Q: What kind of surface does this binder cover?

A: It has two parts. One is a helix lined with acidic side chains. The other is a group of strands offering exposed backbone and mostly polar side chains, with loops between. The target is an NlpC/P60 domain-containing protein from Geobacillus stearothermophilus, a family best known for enzymes that cut bacterial cell walls.

Q: These are the two starting sequences, the second being a nanobody numbered straight along its chain.
Target: MAGGTADVREAKQQVSAADSAATESSASLADRIIDIAEKYLGARYLYGASPSRTDVFDCSSFTMRVFGEAGISLPRTSIAQAQAGRTVSFGQLQKGDLVFFDTDSNGTINHVGIYAGNGQMINATVSLGVTYSSLTSSYWKTRFVKAVRVLN
Starting binder: QVQLQESGGGLVQAGGSLRLSCAASGGTGPILVMAWFRQAPGKAREFAAGILLVRGTTDYEDSVKGRFTISRDNAKNTMYLQMNSLKPEDTAVYYCAAAVYVRSLTVRPEEDYGYWGKGTQVTVSS

Predicted structure:
Amino acid sequence: MAGGTADVREAKQQVSAADSAATESSASLADRIIDIAEKYLGARYLYGASPSRTDVFDCSSFTMRVFGEAGISLPRTSIAQAQAGRTVSFGQLQKGDLVFFDTDSNGTINHVGIYAGNGQMINATVSLGVTYSSLTSSYWKTRFVKAVRVLN
Amino acid sequence: QVQLQESGGGLVQAGGSLRLSCAASGGTGPILVMAWFRQAPGKAREFAAGILLVRGTTDYEDSVKGRFTISRDNAKNTMYLQMNSLKPEDTAVYYCAAAVYVRSLTVRPEEDYGYWGKGTQVTVSS
Repeated sequence: MAGGTADVREAKQQVSAADSAATESSASLADRIIDIAEKYLGARYLYGASPSRTDVFDCSSFTMRVFGEAGISLPRTSIAQAQAGRTVSFGQLQKGDLVFFDTDSNGTINHVGIYAGNGQMINATVSLGVTYSSLTSSYWKTRFVKAVRVLN
Repeated sequence: QVQLQESGGGLVQAGGSLRLSCAASGGTGPILVMAWFRQAPGKAREFAAGILLVRGTTDYEDSVKGRFTISRDNAKNTMYLQMNSLKPEDTAVYYCAAAVYVRSLTVRPEEDYGYWGKGTQVTVSS
């Protein structure tokens, strides 16, 4: 599977995603985020897709849409999203964490997905659209850069 | 490349039981969906039972619901189909199928599976 080209590169927007979840438990909110993400399984990939669309996504418009429906604002690009929460190690991943990749091997984050537990993520890919993918597959494992948590 | 090996087929009297196994090997990442399809003589291959491993949920074709149980042994990377109360109409070649990606929460469409075993014959005598 080819990694998706990621983001429209935009000016960074400052986002306080952690505060938007204060009234719901992190576990309940994480379950809701995965349920929302699953509504979009099979949606096609379009690089630079508008955040207002629900029929096509790029990697970061997908995460933006899913988290937005759960009341959490994320910035538009994967690079900006990688700064939107606290860094989490691969071994400490929890459902709802954002996971980031460099699919071009150029030292720059260009892809993002939503960790769904049990070593899987949901992400918008060029070849399959929105899909579950395994973080332990050789393709995604070798391209992993970092993860952040925006939920409490 | 994922390779699937079925076993456990054979001849059984109506009312009897069989347990099919599907051992998975190879591939570069974990299997996320597994299913059993069956093809009776002269008929198209059809879904029998499936398990969506990412959620742990199962689905069964109506004619086998309550009689067949699909399960997975994670330690052995093996899927099982326990078939009880077998009927002559259960006679078919049973195929194990697997997918390494999930594009929907359904497990029934044959076209979603990229890897297939060679099949094992189940014959139920009256």

A: No structure or binding result here has been measured; all of them are computed. In the starting model, binder R55 in CDR2 forms a salt bridge with target E38, on the acidic helix. CDR3 supplies Y101, which packs on target L128; V102, whose backbone pairs with target T131 and Y132; R103, which bonds to G42 and L128; and L105, which sits against E38 and L41. This design is the first reference.

Q: Begin in CDR2, where threonine gives way to a longer, positively charged side chain: T57→R. What happens?

A: Predicted affinity decreases. T57 has no steady target contact in the reference, and the model finds no reliable placement for the mutant, so the contacts don't explain the drop. The reference stays.

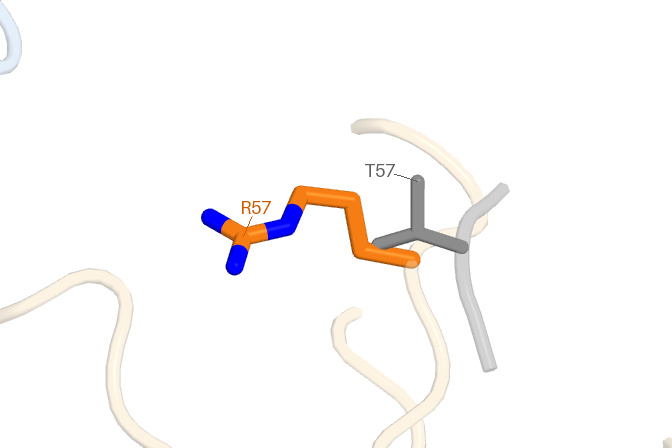
Close-up of T57→R, with the old side chain gray, the new one orange and the target blue, though no target residue is close enough to be drawn. Throughout, dashed lines are the polar contacts of just the one model drawn; the text follows the consensus of the predictions, so the two can differ.

Q: In CDR3, take Y101→N.

A: This edit is predicted to impair binding. Y101 packs on target L128, while N101 has no pose clear enough to read. Asparagine is smaller and lacks the aromatic ring, so it probably covers L128 less well. The reference is unchanged.

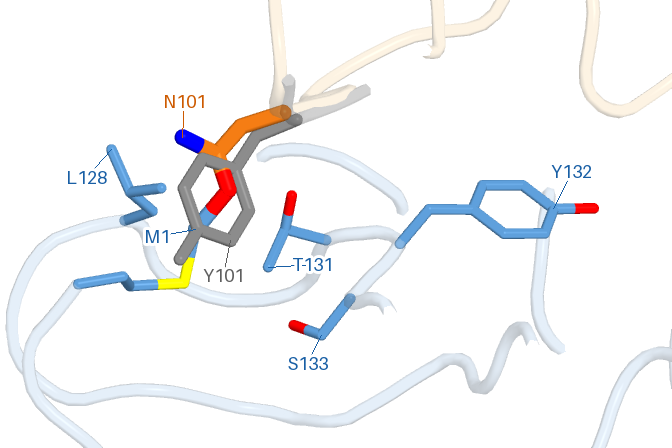
Close-up of Y101→N, with target residues M1, L128, T131, Y132 and S133.

Q: Further along CDR3, S104→D?

A: It is expected to reduce affinity. S104 only grazes target L41, and the mutant's interface can't be read with confidence. One possible reason is charge: the neighboring L105 lies against target E38, so a new acid here may be repelled. The edit is dropped.

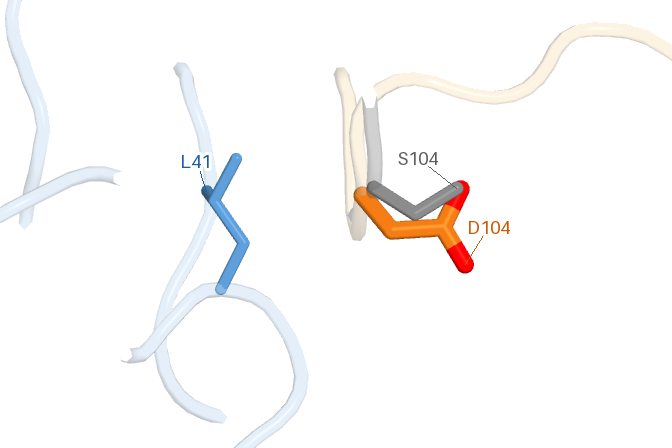
Close-up of S104→D, with target residue L41.

Q: Back in CDR2, V54→M.

A: Predicted affinity falls. V54 packs on target Q120 and Y132; where M54 would go is uncertain. Methionine is longer than valine, and the space may not suit it. The reference keeps V54.

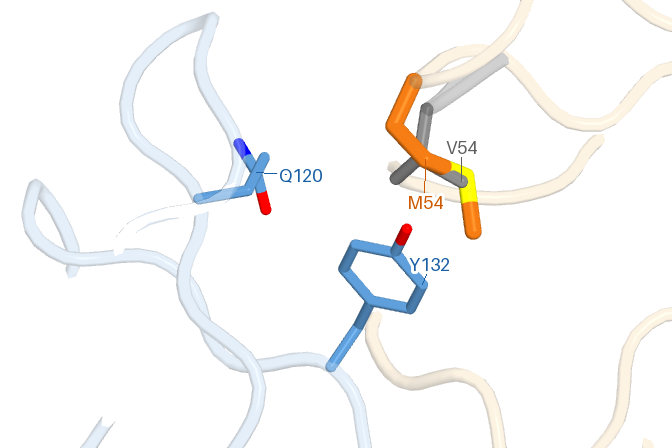
Close-up of V54→M, with target residues Q120 and Y132.

Q: And L105→W, in CDR3?

A: Binding is predicted to weaken sharply. L105 packs on target E38 and L41, and no dependable pose emerges for W105. Tryptophan is much bulkier, so it may simply not fit where leucine does. L105 remains.

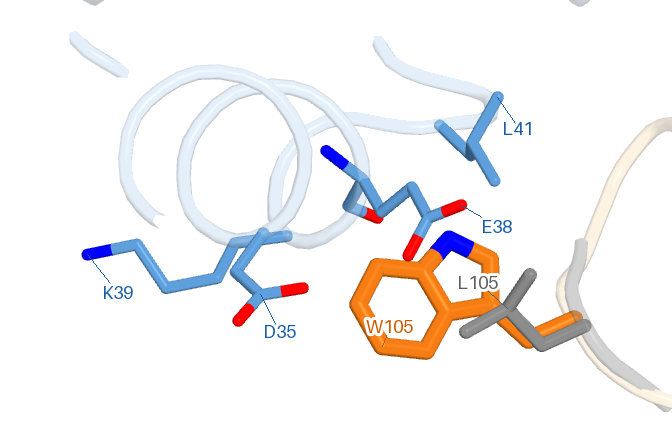
Close-up of L105→W, the mutant laid onto the earlier design's pose, with target residues D35, E38, K39 and L41.

Q: Position 54 again, now V54→K.

A: The edit is predicted to impair binding. In place of valine's packing on target Q120 and Y132, the model offers nothing firm. Lysine is both longer and charged, a likely poor match for a spot that holds a compact, nonpolar side chain. The reference stands.

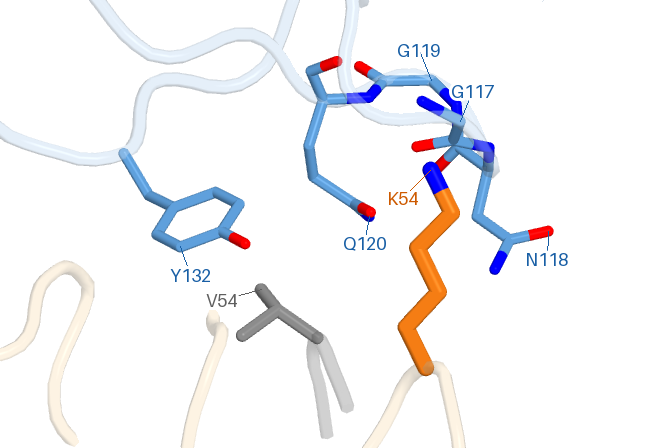
Close-up of V54→K, the mutant laid onto the earlier design's pose, with target residues G117, N118, G119, Q120 and Y132.

Q: Now three neighboring CDR3 edits together: Y101→D + V102→T + R103→L.

A: Predicted affinity decreases by a wide margin. In the reference, Y101 packs on target L128; V102 packs on Y132 and bonds through its backbone to T131 and Y132; R103 pairs backbone to backbone with G42, and its side chain packs on L128 and bonds to that residue's backbone. None of this can be traced reliably in the mutant. Losing R103's polar side chain may contribute, but the three edits can't be separated. None is kept.

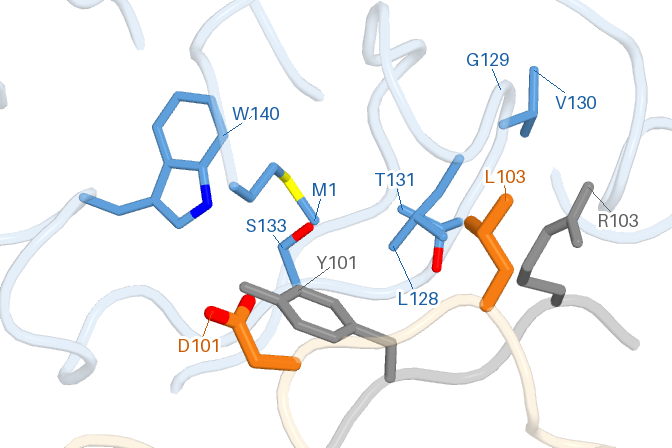
Close-up of Y101→D and R103→L, the mutant laid onto the earlier design's pose, with target residues M1, L128, G129, V130, T131, S133 and W140.

Q: In CDR2, R55→G.

A: A large loss of affinity is predicted. R55 packs on target E38 and forms a salt bridge with it. Glycine has no side chain to do either, which probably accounts for much of the drop, although the mutant's own pose is unclear. R55 stays.

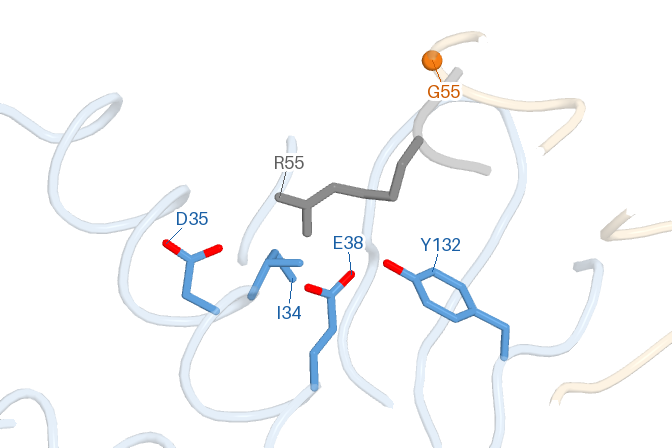
Close-up of R55→G, the mutant laid onto the earlier design's pose, with target residues I34, D35, E38 and Y132.

Q: What about Y101→V?

A: It is expected to reduce affinity. Valine is nonpolar, as a neighbor of target L128 might be, but it is much smaller than tyrosine and has no ring, so it likely covers less. The model isn't sure of the mutant's pose. Y101 is retained.

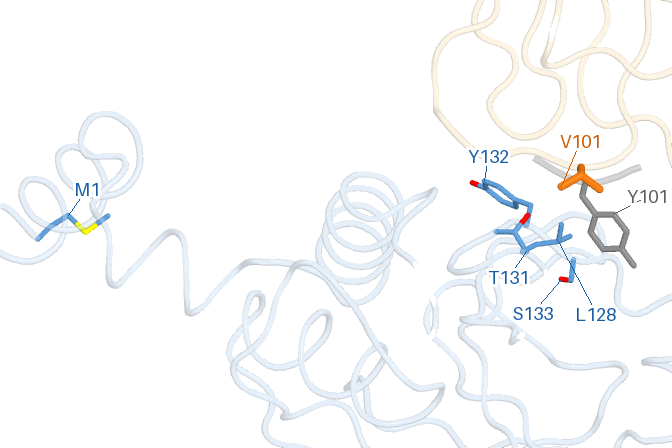
Close-up of Y101→V, with target residues M1, L128, T131, Y132 and S133.

Q: Next, a set spanning CDR1 and CDR3: T28→I + Y101→H + R103→Y.

A: The mutant is predicted to bind less well. The reference has a backbone pairing between T28 and target S138, Y101's packing on L128, and R103's bonds to G42 and L128. The new contacts are too uncertain to list, and the blame can't be divided among the edits. All three are set aside.

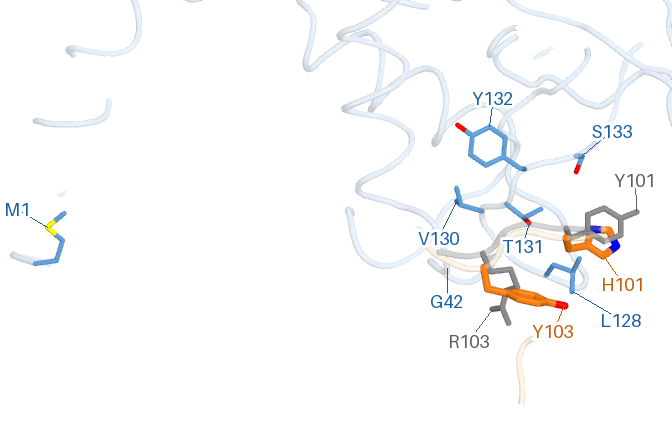
Close-up of Y101→H and R103→Y, with target residues M1, G42, L128, V130, T131, Y132 and S133.

Q: In CDR1, P30→S.

A: Predicted affinity increases greatly. P30 packs on target S134, whereas S30 makes only light contact with S134 and S137. The gains are next door: the backbone of G29 now bonds to S134, and L32 also packs on S133. Proline is rigid, so replacing it may let the loop settle closer. The mutant becomes the reference.

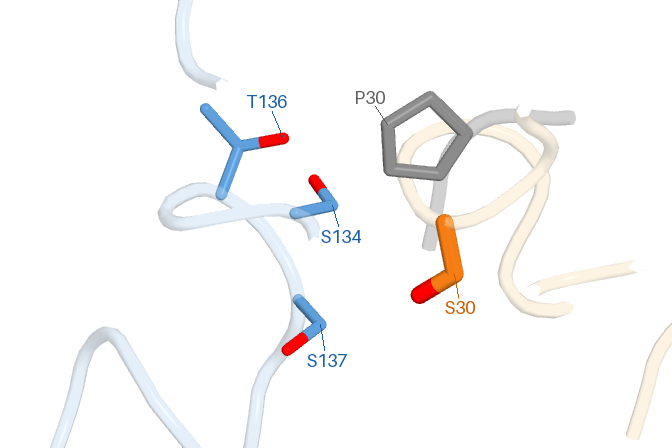
Close-up of P30→S, with target residues S134, T136 and S137.

Q: On that new reference, L53→F in CDR2.

A: This edit is predicted to improve binding. The contacts don't show why: leucine and phenylalanine alike only brush target Q120. F53 is carried forward all the same.

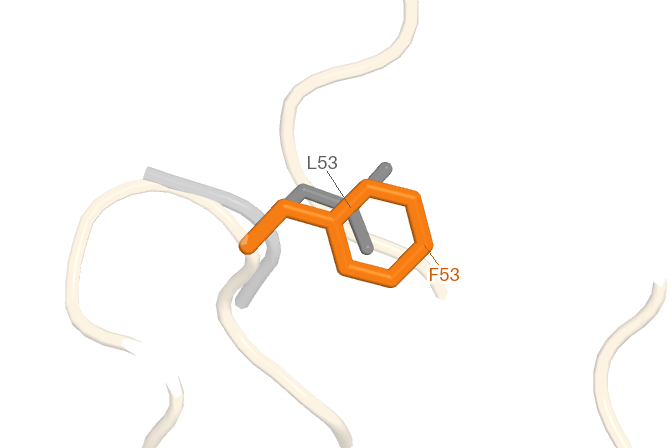
Close-up of L53→F, with no target residue close enough to be drawn.

Q: Then G29→Y, in CDR1?

A: Predicted affinity drops steeply. G29's backbone bond to target S134 disappears, and Y29 packs on T136 instead. A large side chain where there was none probably keeps the backbone from its earlier position. G29 stays.

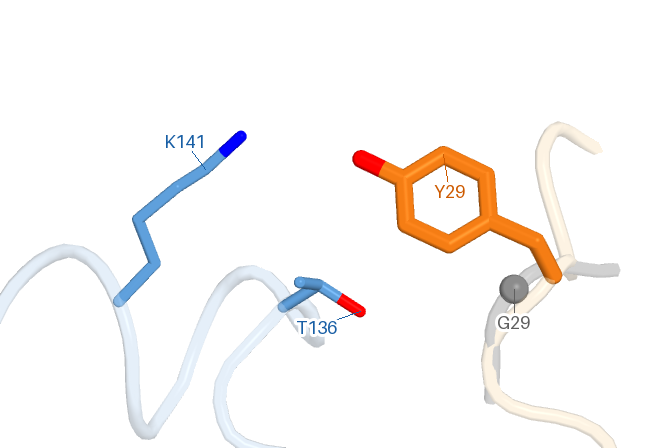
Close-up of G29→Y, with target residues T136 and K141.

Q: Three edits across CDR1 and CDR2: L32→G + V54→A + T57→R.

A: Together they are expected to enhance affinity. G32 gives up leucine's packing on target Y132 and S133 and just touches Q120. A54 still packs on Q120 and Y132, and its backbone now bonds to N118. R57 forms salt bridges with D35 and E38, a natural pairing of opposite charges. Elsewhere, F53's backbone bonds to N118, S30 packs on S137, and R55's side chain reaches the backbone of D31, while R103's side chain loses a bond to the backbone of G42. No single edit can be credited, and T57→R alone did poorly in the starting design. All three enter the reference.

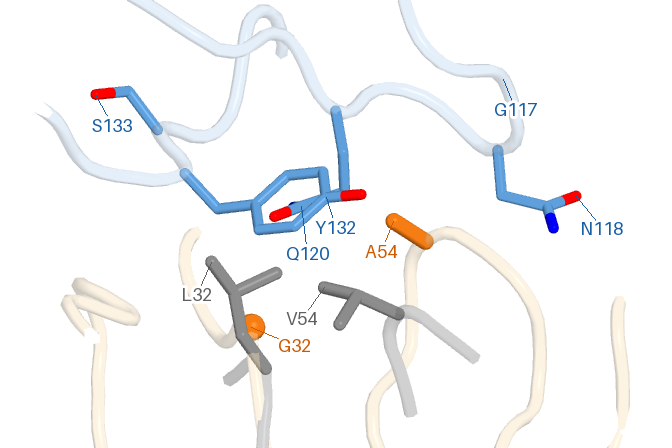
Close-up of L32→G and V54→A, with target residues G117, N118, Q120, Y132 and S133.

Q: Try Y101→N again, in this changed setting.

A: Binding is again predicted to suffer. Y101 now packs on target L128 and S133 and hydrogen-bonds to W140. N101 keeps L128 and gains bonds to S133 and the backbone of Y132, but loses W140. R55's bond to the backbone of D31 and R57's salt bridge with D35 go too. The new polar bonds apparently don't make up for the lost aromatic side chain. Y101 remains.

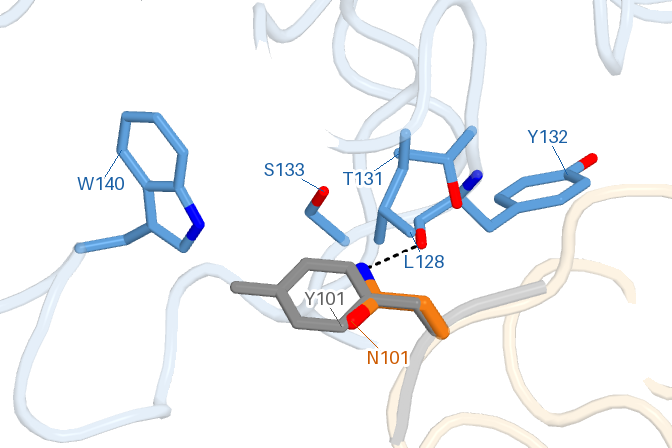
Close-up of Y101→N in the newer reference, with target residues L128, T131, Y132, S133 and W140.

Q: And L105→R?

A: Predicted affinity decreases. R105 still packs on target E38 but no longer on L41, and R57 loses its salt bridge with D35, though L52 now packs on Y132. A charged side chain is probably a poorer partner for nonpolar L41. L105 is kept.

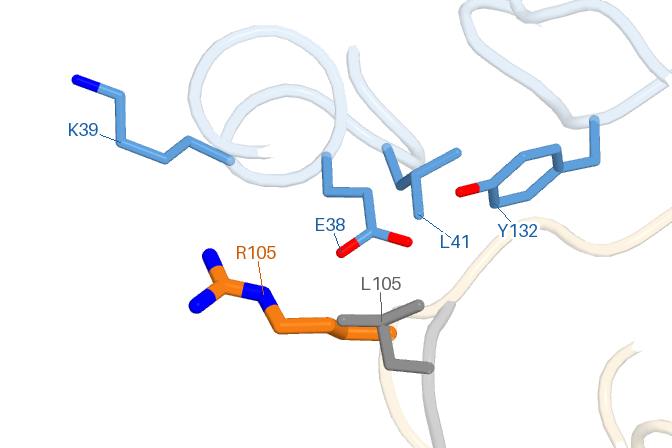
Close-up of L105→R, with target residues E38, K39, L41 and Y132.

Q: Return to CDR1 for G32→T.

A: Predicted affinity is essentially unchanged. T32 packs on target Q120, S133 and S134, G29 pairs with the backbone of S137, and L52 and F53 gain packing on Y132 and Q120. Against that, R57 loses its salt bridge with D35, which may offset the gains. With no clear advantage, the edit isn't adopted.

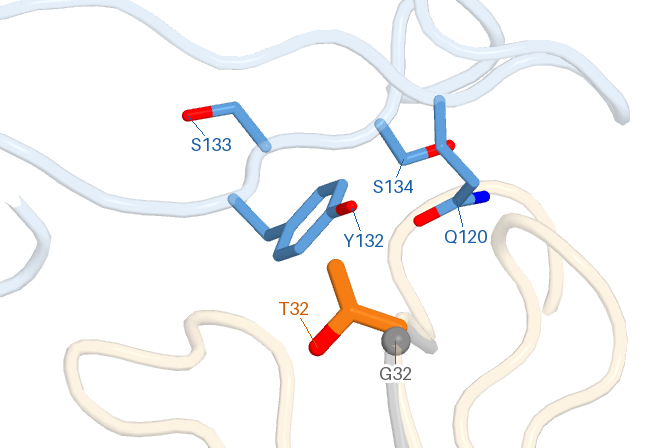
Close-up of G32→T, with target residues Q120, Y132, S133 and S134.

Q: Which design finishes as the overall best?

A: The one carrying P30→S, L53→F, L32→G, V54→A and T57→R, predicted to bind far better than the starting binder.
Final binder: QVQLQESGGGLVQAGGSLRLSCAASGGTGSIGVMAWFRQAPGKAREFAAGILFARGRTDYEDSVKGRFTISRDNAKNTMYLQMNSLKPEDTAVYYCAAAVYVRSLTVRPEEDYGYWGKGTQVTVSS

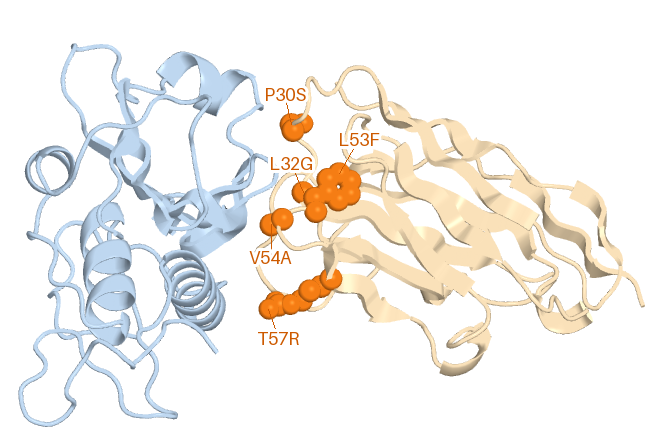
The whole final complex, with the target pale blue, the binder pale orange and the side chains that differ from the start shown as orange spheres.

Q: So what does this target want from a binder?

A: The predictions favor positive charge facing the acidic helix. R55 meets D31, D35 and E38, and removing it is predicted to cost a great deal. R57 adds salt bridges with D35 and E38, but its benefit appears only alongside other edits.

On the strands, position 101 favors tyrosine: asparagine does worse in both settings, as does valine, while aspartate and histidine were tried only in combinations that lost. Position 105 favors leucine against E38 and L41, over bulky tryptophan or charged arginine. Position 54 favors something compact: methionine and lysine both lose to valine, and alanine arrives only within a winning set. V102 and R103 hold the strands and G42 largely through backbone bonds, but no edit tests either alone.

In CDR1, the predictions favor glycine at 29 over tyrosine and serine at 30 over proline. Position 32 accepts glycine or threonine about equally. Phenylalanine at 53 helps for reasons the contacts leave open. What to avoid is bulk at 29 or 105, long side chains at 54, and an added acid at 104.